Side-chain replacements in a minibinder against a HipA-like protein

The binder covered a largely hydrophobic surface on a HipA-like C-terminal domain-containing protein from Oscillospiraceae, where strands, helices and loops come together and arginines lie among the nonpolar side chains. The 70-residue minibinder met this surface with its sheet and its helix. All structures and binding changes described here were computed, and none was observed experimentally.

Target sequence: MYEVEPLSEYLAAQLAEQICPSYTAYDLSLHYGKLVSKCSLFTSESQGLAKAGRIFGEERTMPQLLQYFSSIGSEDAFRRMCVLDALILNPDRHYGNFGVLFDVETMQILCMAPVFDNNRSLFPELDEEQLSRPEWYVEKCRPRLGRDFIVNAQGLLTDAIRSDLKNLQGFSFHSHPDVEIPARRLNLLSKIVNRQIDRILLE

Starting binder sequence: MELLSSRKEPDSRIATFHTDHGFYLTVTARKRDGHWSLDVDVVADPDADQAKFFADIVEALALYAEVFRQ

The predicted pose of the binder on its target:
């Protein structure tokens, strides 16, 4: 089971649950023998989504983005999204994959939207042999925001985020009760995540 | 920052601002297929102060909410 974005989405959500204040929960199922992921909508008739690229374009620096989310009370959420992306090696956090919620009745910006669209995370294109020797692939994986996953995450740490990462040491992905996931893949991905945790915590 | 125009319709809220730094910012909230989204479209003067762009967007979004509260 490789080249499986629904699996990556499901697994990434397990980490998002541990570190992000607001996240999109993804479940797995089989639909006519194909693996799919599903989630509940976080928008409604009274709340809209404004994607980052649609508000302020692209090519913003990390300090500019941090300043914006700080101004709407979502500094911690933004920091934690970027730390999550470093843990799951998400190469695809482009400006359409994060944003803010706004109130449709008042047109006020409310807060950062829940973290969503993690399906390119955790090397969906690699097989188990490749994942067993991950160093080259990890070194070549780059974020869309900032220059480097580890440098980004280290620069965004707070005492609370550092504490949560220490509590995450030894993290293991869990399987699904109804969908068979190869145990070796889960083990290999858990090791990669633990390496990322240790690298972020290294001074 | 100066409000140049605004329009409120059942499925849209549109306002255009001109900033002191050379930007025309059109903020549009629009409902399509049951979902509301919000966009900012920019037209910049040739000598617009790019260092102020982000701050102007933040201010425009705050004023946009005030325009449609009335």
């Amino acid at each position: 089971m490789y080249e499986v974005e629904p699996l990556s989405e499901y697994l990434a959500a397990q980490l998002a649950e541990q570190i992000c204040p607001s996240y999109t929960a993804y479940d797995l199922s089989l639909h006519y023998g194909k693996l799919v992921s599903k989630c509940s909508l976080f928008t409604s008739e009274s709340q809209g989504l404004a994607k980052a690229g649609r508000i302020f374009g692209e090519e913003r620096t990390m300090p500019q983005l941090l300043q914006y989310f700080s101004s709407i009370g979502s500094e911690d959420a933004f920091r934690r999204m970027c730390v999550l992306d470093a843990l799951i090696l998400n190469p695809d956090r482009h400006y359409g994959n994060f944003g803010v919620l706004f109130d449709v009745e008042t047109m006020q910006i409310l807060c950062m939207a829940p973290v969503f669209d993690n399906n390119r995370s955790l090397f969906p294109e690699l097989d188990e042999e490749q994942l067993s020797r991950p160093e080259w692939y990890v070194e070549k994986c780059r974020p869309r925001l900032g220059r480097d996953f580890i440098v980004n995450a280290q620069g965004l740490l707070t005492d609370a985020i550092r504490s949560d990462l220490k509590n995450l040491q030894g993290f293991s992905f869990h399987s699904h009760p109804d969908v068979e996931i190869p145990a070796r893949r889960l083990n290999l991905l858990s090791k990669i995540v633990n390496r990322q945790i240790d690298r972020i915590l290294l001074e | 920052m100066e409000l140049l125009s605004s329009r409120k319709e059942p499925d849209s809220r549109i306002a255009t601002f001109h900033t002191d730094h050379g930007f025309y910012l059109t903020v549009t909230a629009r409902k399509r297929d049951g979902h509301w989204s919000l966009d900012v479209d920019v037209v910049a003067d040739p000598d617009a102060d790019q260092a102020k762009f982000f701050a102007d967007i933040v201010e425009a979004l705050a004023l946009y909410a005030e325009v449609f509260r009335q």

The binder's fourth strand made backbone hydrogen bonds from W36 to target L49 and from V40 to target R54. Its helix ran from target F56, R60 and Y68 across to target M107 and Q108. Each mutant was built on the best design so far and compared with it.

A65G, in the binder's helix, was predicted to be neutral. Alanine had rested against target Q108, whereas glycine only grazed target T106, M107 and Q108. Binder F68 picked up a contact with M107, which may have offset the missing methyl group. The starting design was retained.

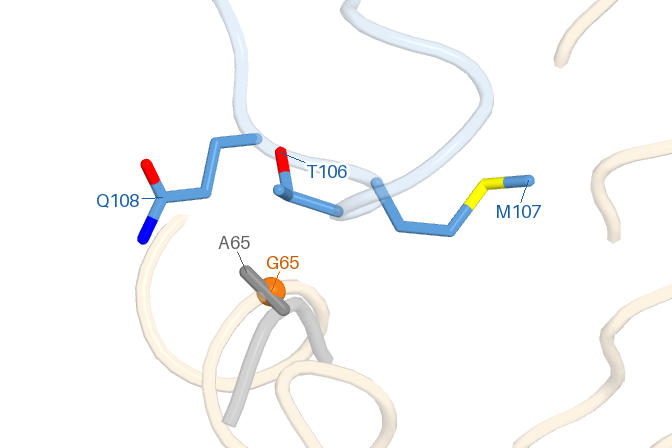
A65G beside target T106, M107 and Q108, with the old side chain in gray, the new one in orange and target residues in blue. Each close-up shows one of several predicted models, with close polar atoms joined by dashes; some don't hold up in repeat predictions, and the text doesn't count them.

Y64F, one position earlier in the helix, ranked far better. Both rings lay against target M107, and binder A65 now touched that methionine too. So small a change in contacts hardly explains so large a gain, although the tyrosine hydroxyl may have crowded the site or been shielded from water without a partner. This mutant became the best design so far.

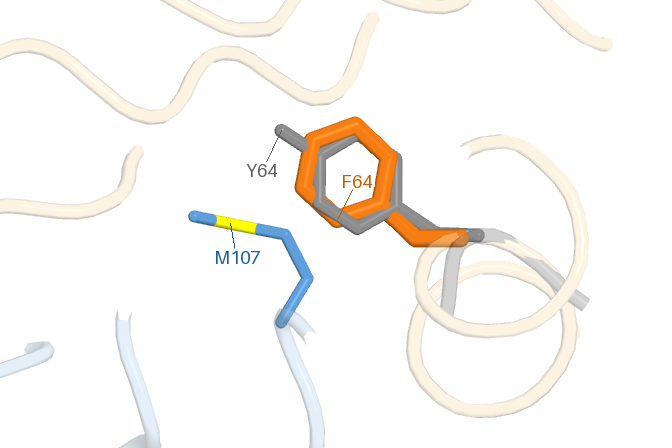
Y64F next to target M107.

With D39E, in the fourth strand, the ranking stayed about the same. Either acid lay along target R54 and formed a salt bridge with it, suggesting that the flexible arginine could accommodate both lengths. Binder A29 gained a contact with target F102 to no evident effect, and D39 was kept.

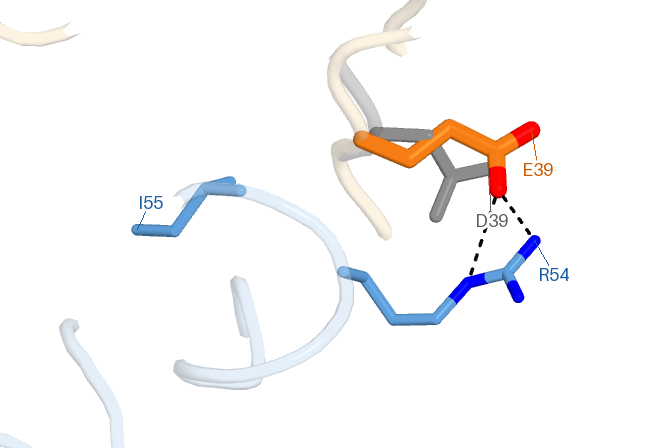
D39E with target R54 and I55.

W36Y, in the same strand, was predicted to impair binding. Tyrosine still contacted target F102 and V104, and binder L38 gained a contact with target I55, but the backbone hydrogen bond to target L49 disappeared. A side chain can influence where its own backbone sits, and the larger indole probably held the strand in position for that bond. Tryptophan stayed.

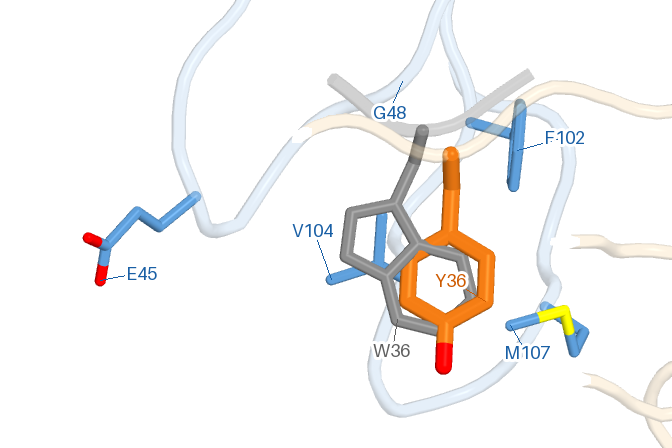
W36Y among target E45, G48, F102, V104 and M107.

The modelled interface improved with L38M, also in the fourth strand. Leucine had touched target A50 and F102, and methionine kept both while reaching target I55 and I109. Binder A29 also gained a contact with F102. The longer, unbranched side chain apparently followed the shape of this hydrophobic pocket more closely. M38 was carried forward alongside F64.

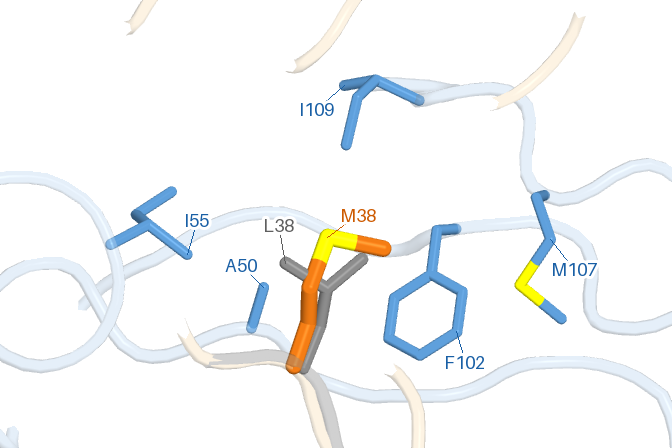
L38M surrounded by target A50, I55, F102, M107 and I109.

M38Y, at that same position, gave a far poorer predicted binder. Methionine had nestled among target A50, I55, F102 and I109, but the tyrosine mutant could not be placed reliably on the target, so its contacts are unknown. A rigid ring with a polar tip may simply not fit where leucine and methionine did. The best design so far kept M38.

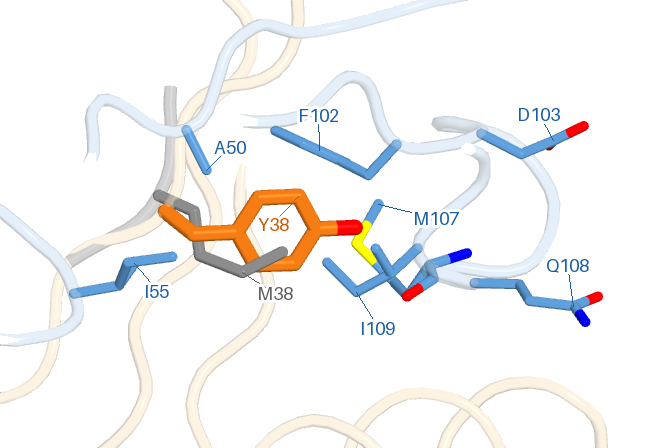
M38Y laid onto the earlier design's pose, near target A50, I55, F102 and I109.

Back in the helix, F64H ranked about level with the best design so far. Histidine preserved the contact with target M107, while a salt bridge between binder K31 and target E45 was lost elsewhere. Since a polar ring served about as well as phenylalanine, tyrosine's disadvantage probably came from its projecting hydroxyl more than from polarity in general. F64 remained.

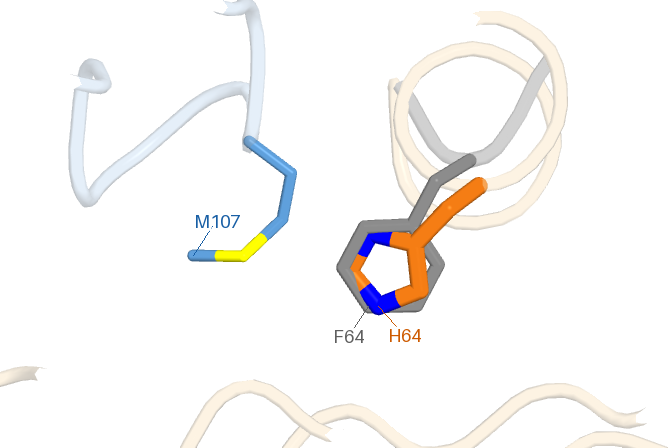
F64H beside target M107.

The helix replacement I57W was predicted to be strongly deleterious. Isoleucine had leaned on target F56. Tryptophan contacted both I55 and F56 and donated a hydrogen bond to the I55 backbone. These added interactions do not account for the result, but making room for an indole may have strained the fit of the helix. The mutant was dropped.

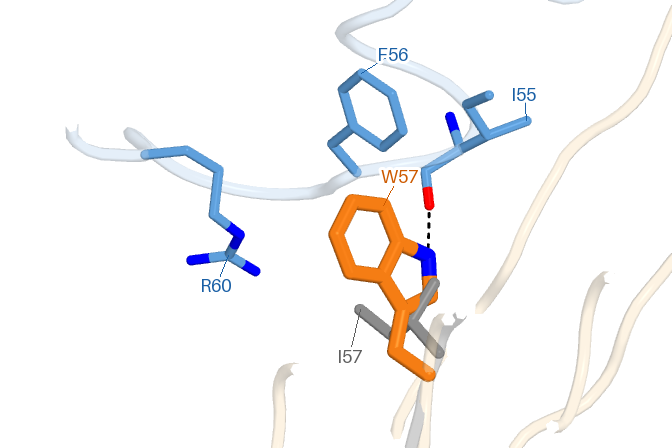
I57W with target I55, F56 and R60.

At the neighbouring helix position, V58W ranked worse. Tryptophan kept valine's contact with target Y68 and added Q67, but binder L61 lost its hold on target I55 and F56. The bulky ring plausibly propped the helix away from that hydrophobic patch, giving up more than it gained. V58 was retained.

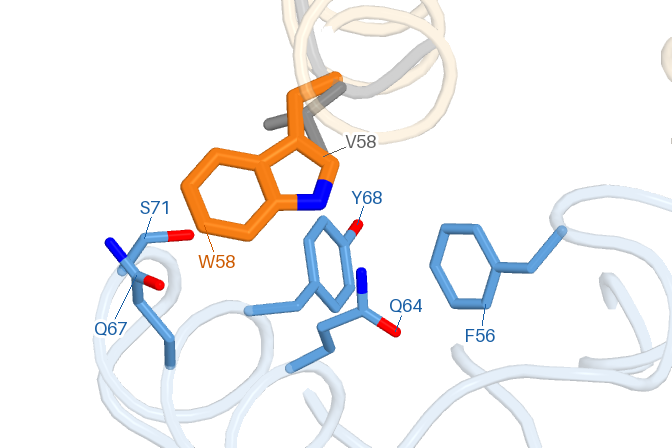
V58W near target F56, Q64, Q67, Y68 and S71.

D39E was tried again, now with M38 next to it, and was predicted to be neutral. Glutamate reproduced both the packing and the salt bridge that aspartate made with target R54. Its extra methylene seemed to offer nothing in this background either, so D39 stayed.

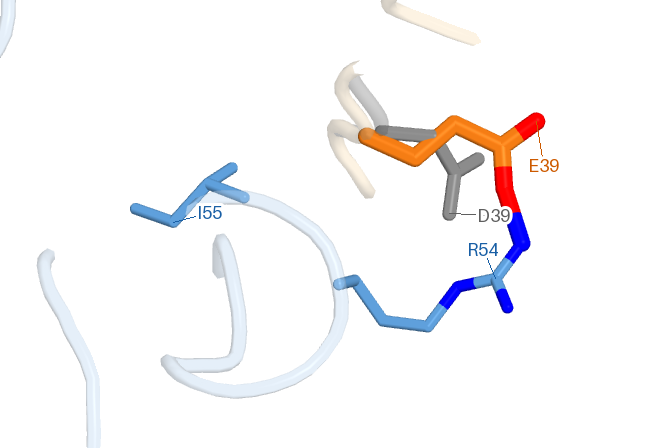
D39E alongside target R54 and I55.

F53E, in the helix, was predicted to be beneficial. In the best design so far, phenylalanine only brushed target R60, whereas glutamate formed a salt bridge with it. The likely explanation is that an underused hydrophobic ring gave way to a charge that complemented the arginine and tolerated exposure to water. E53 joined M38 and F64 in the design carried forward.

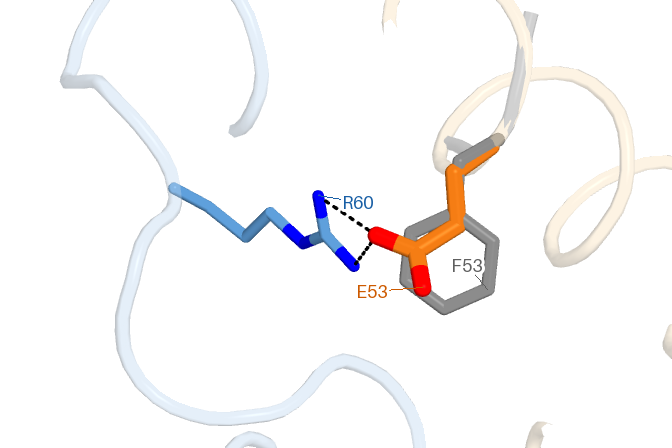
F53E next to target R60.

S37D, in the fourth strand, left predicted binding essentially unchanged. Serine and aspartate alike made only glancing contact with target L49 and F102. Side chains alternate direction along a strand, so this one probably pointed away from the surface engaged by binder W36 and M38. Serine was kept.

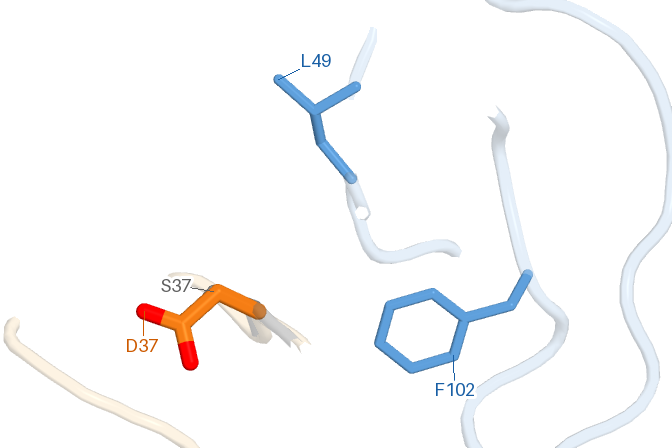
S37D with target L49 and F102.

When I57W was repeated on the design containing E53, the modelled interface deteriorated. Tryptophan touched target I55, F56 and G57, where isoleucine had contacted F56 alone. The penalty was less severe than before, but a broader footprint again brought no advantage, consistent with limited room beneath the helix. I57 stayed in place.

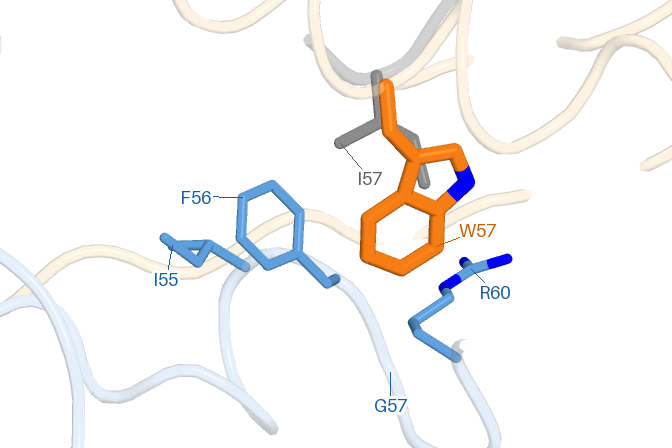
I57W near target I55, F56, G57 and R60.

The strand mutant S37T was neither a better nor a poorer predicted binder. Like serine, threonine stayed at the fringe of target L49 and F102. Its branched side chain generally suits strands, but that brought no visible benefit here, and the replacement was not adopted.

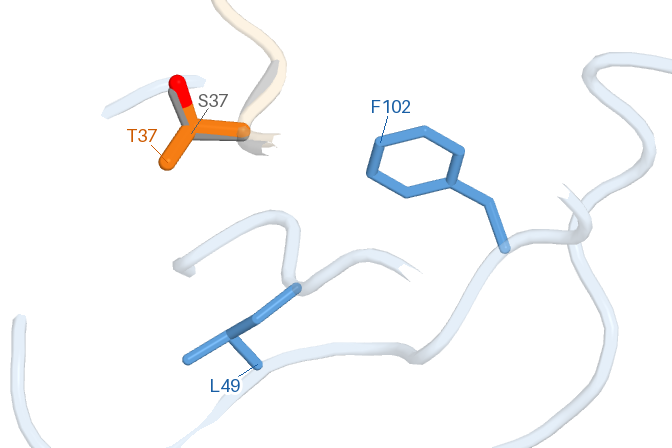
S37T beside target L49 and F102.

L61M, in the helix, ranked about the same as the best design so far. Methionine maintained leucine's contacts with target I55 and F56 and extended to I109. The same exchange had helped at position 38, but here the added contact may only have repaid the cost of ordering a more flexible chain. Leucine remained.

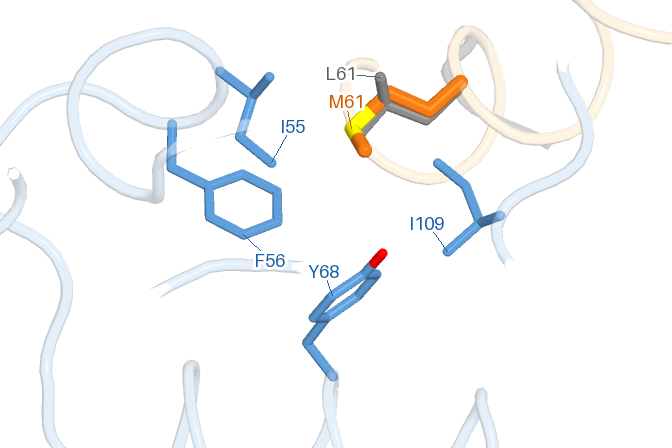
L61M among target I55, F56, Y68 and I109.

In the binder's second strand, R13V was predicted to be neutral. Valine contacted target M107 as arginine had, while binder A65 lost its contact with that residue. This suggested that the positive charge contributed little and a small nonpolar surface could stand in for arginine. R13 was nevertheless kept.

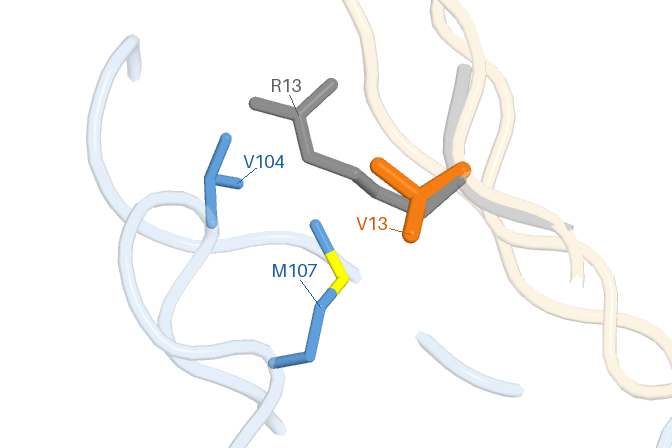
R13V with target V104 and M107.

G34N, in the loop preceding the fourth strand, made no appreciable difference to the ranking. Neither glycine nor asparagine had a persistent contact with the target, which probably explains the indifference. Glycine was retained.

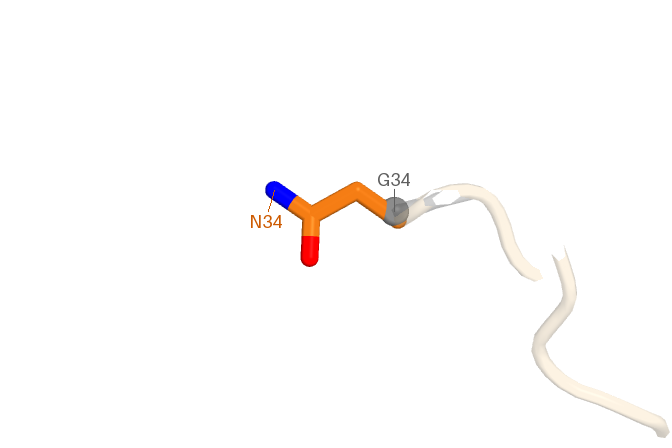
G34N, with no target residue close enough to be drawn.

The best design overall was Y64F+L38M+F53E. It ranked far better than the starting design, and its interface was predicted with confidence.

Final binder sequence: MELLSSRKEPDSRIATFHTDHGFYLTVTARKRDGHWSMDVDVVADPDADQAKEFADIVEALALFAEVFRQ

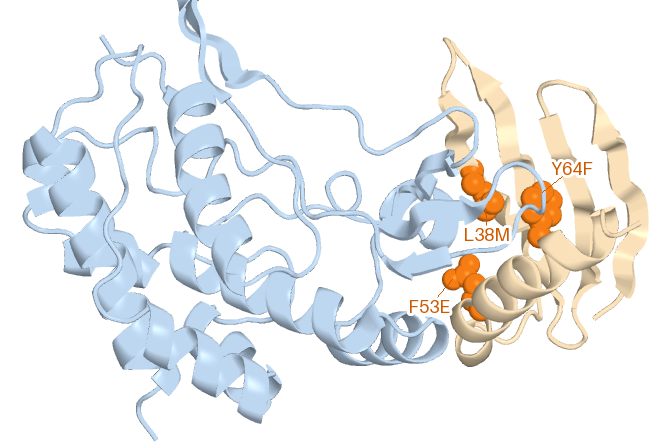
The whole final complex, with the target in pale blue, the binder in pale orange and the side chains that differ from the start as orange spheres.

For this target, the predictions favored a binder strand secured by backbone hydrogen bonds to target L49 and R54. On that strand they preferred tryptophan at position 36, against target F102, V104 and M107, and a flexible methionine at 38, in the pocket formed by target A50, I55, F102 and I109. Acids suited both target arginines, with aspartate or glutamate at binder position 39 for R54 and glutamate at 53 for R60.

On the helix, the favored design covered target I55, F56 and Y68 with hydrophobic side chains: F54, which was never varied, compact I57 and V58, and L61, where methionine did about as well. Position 64 preferred a ring without a hydroxyl, phenylalanine or histidine, against target M107. Binder positions 13, 34, 37 and 65 tolerated the replacements tried. The predictions argued against tyrosine at 36, 38 or 64, and against tryptophan at 57 or 58, even though it reached more of the target.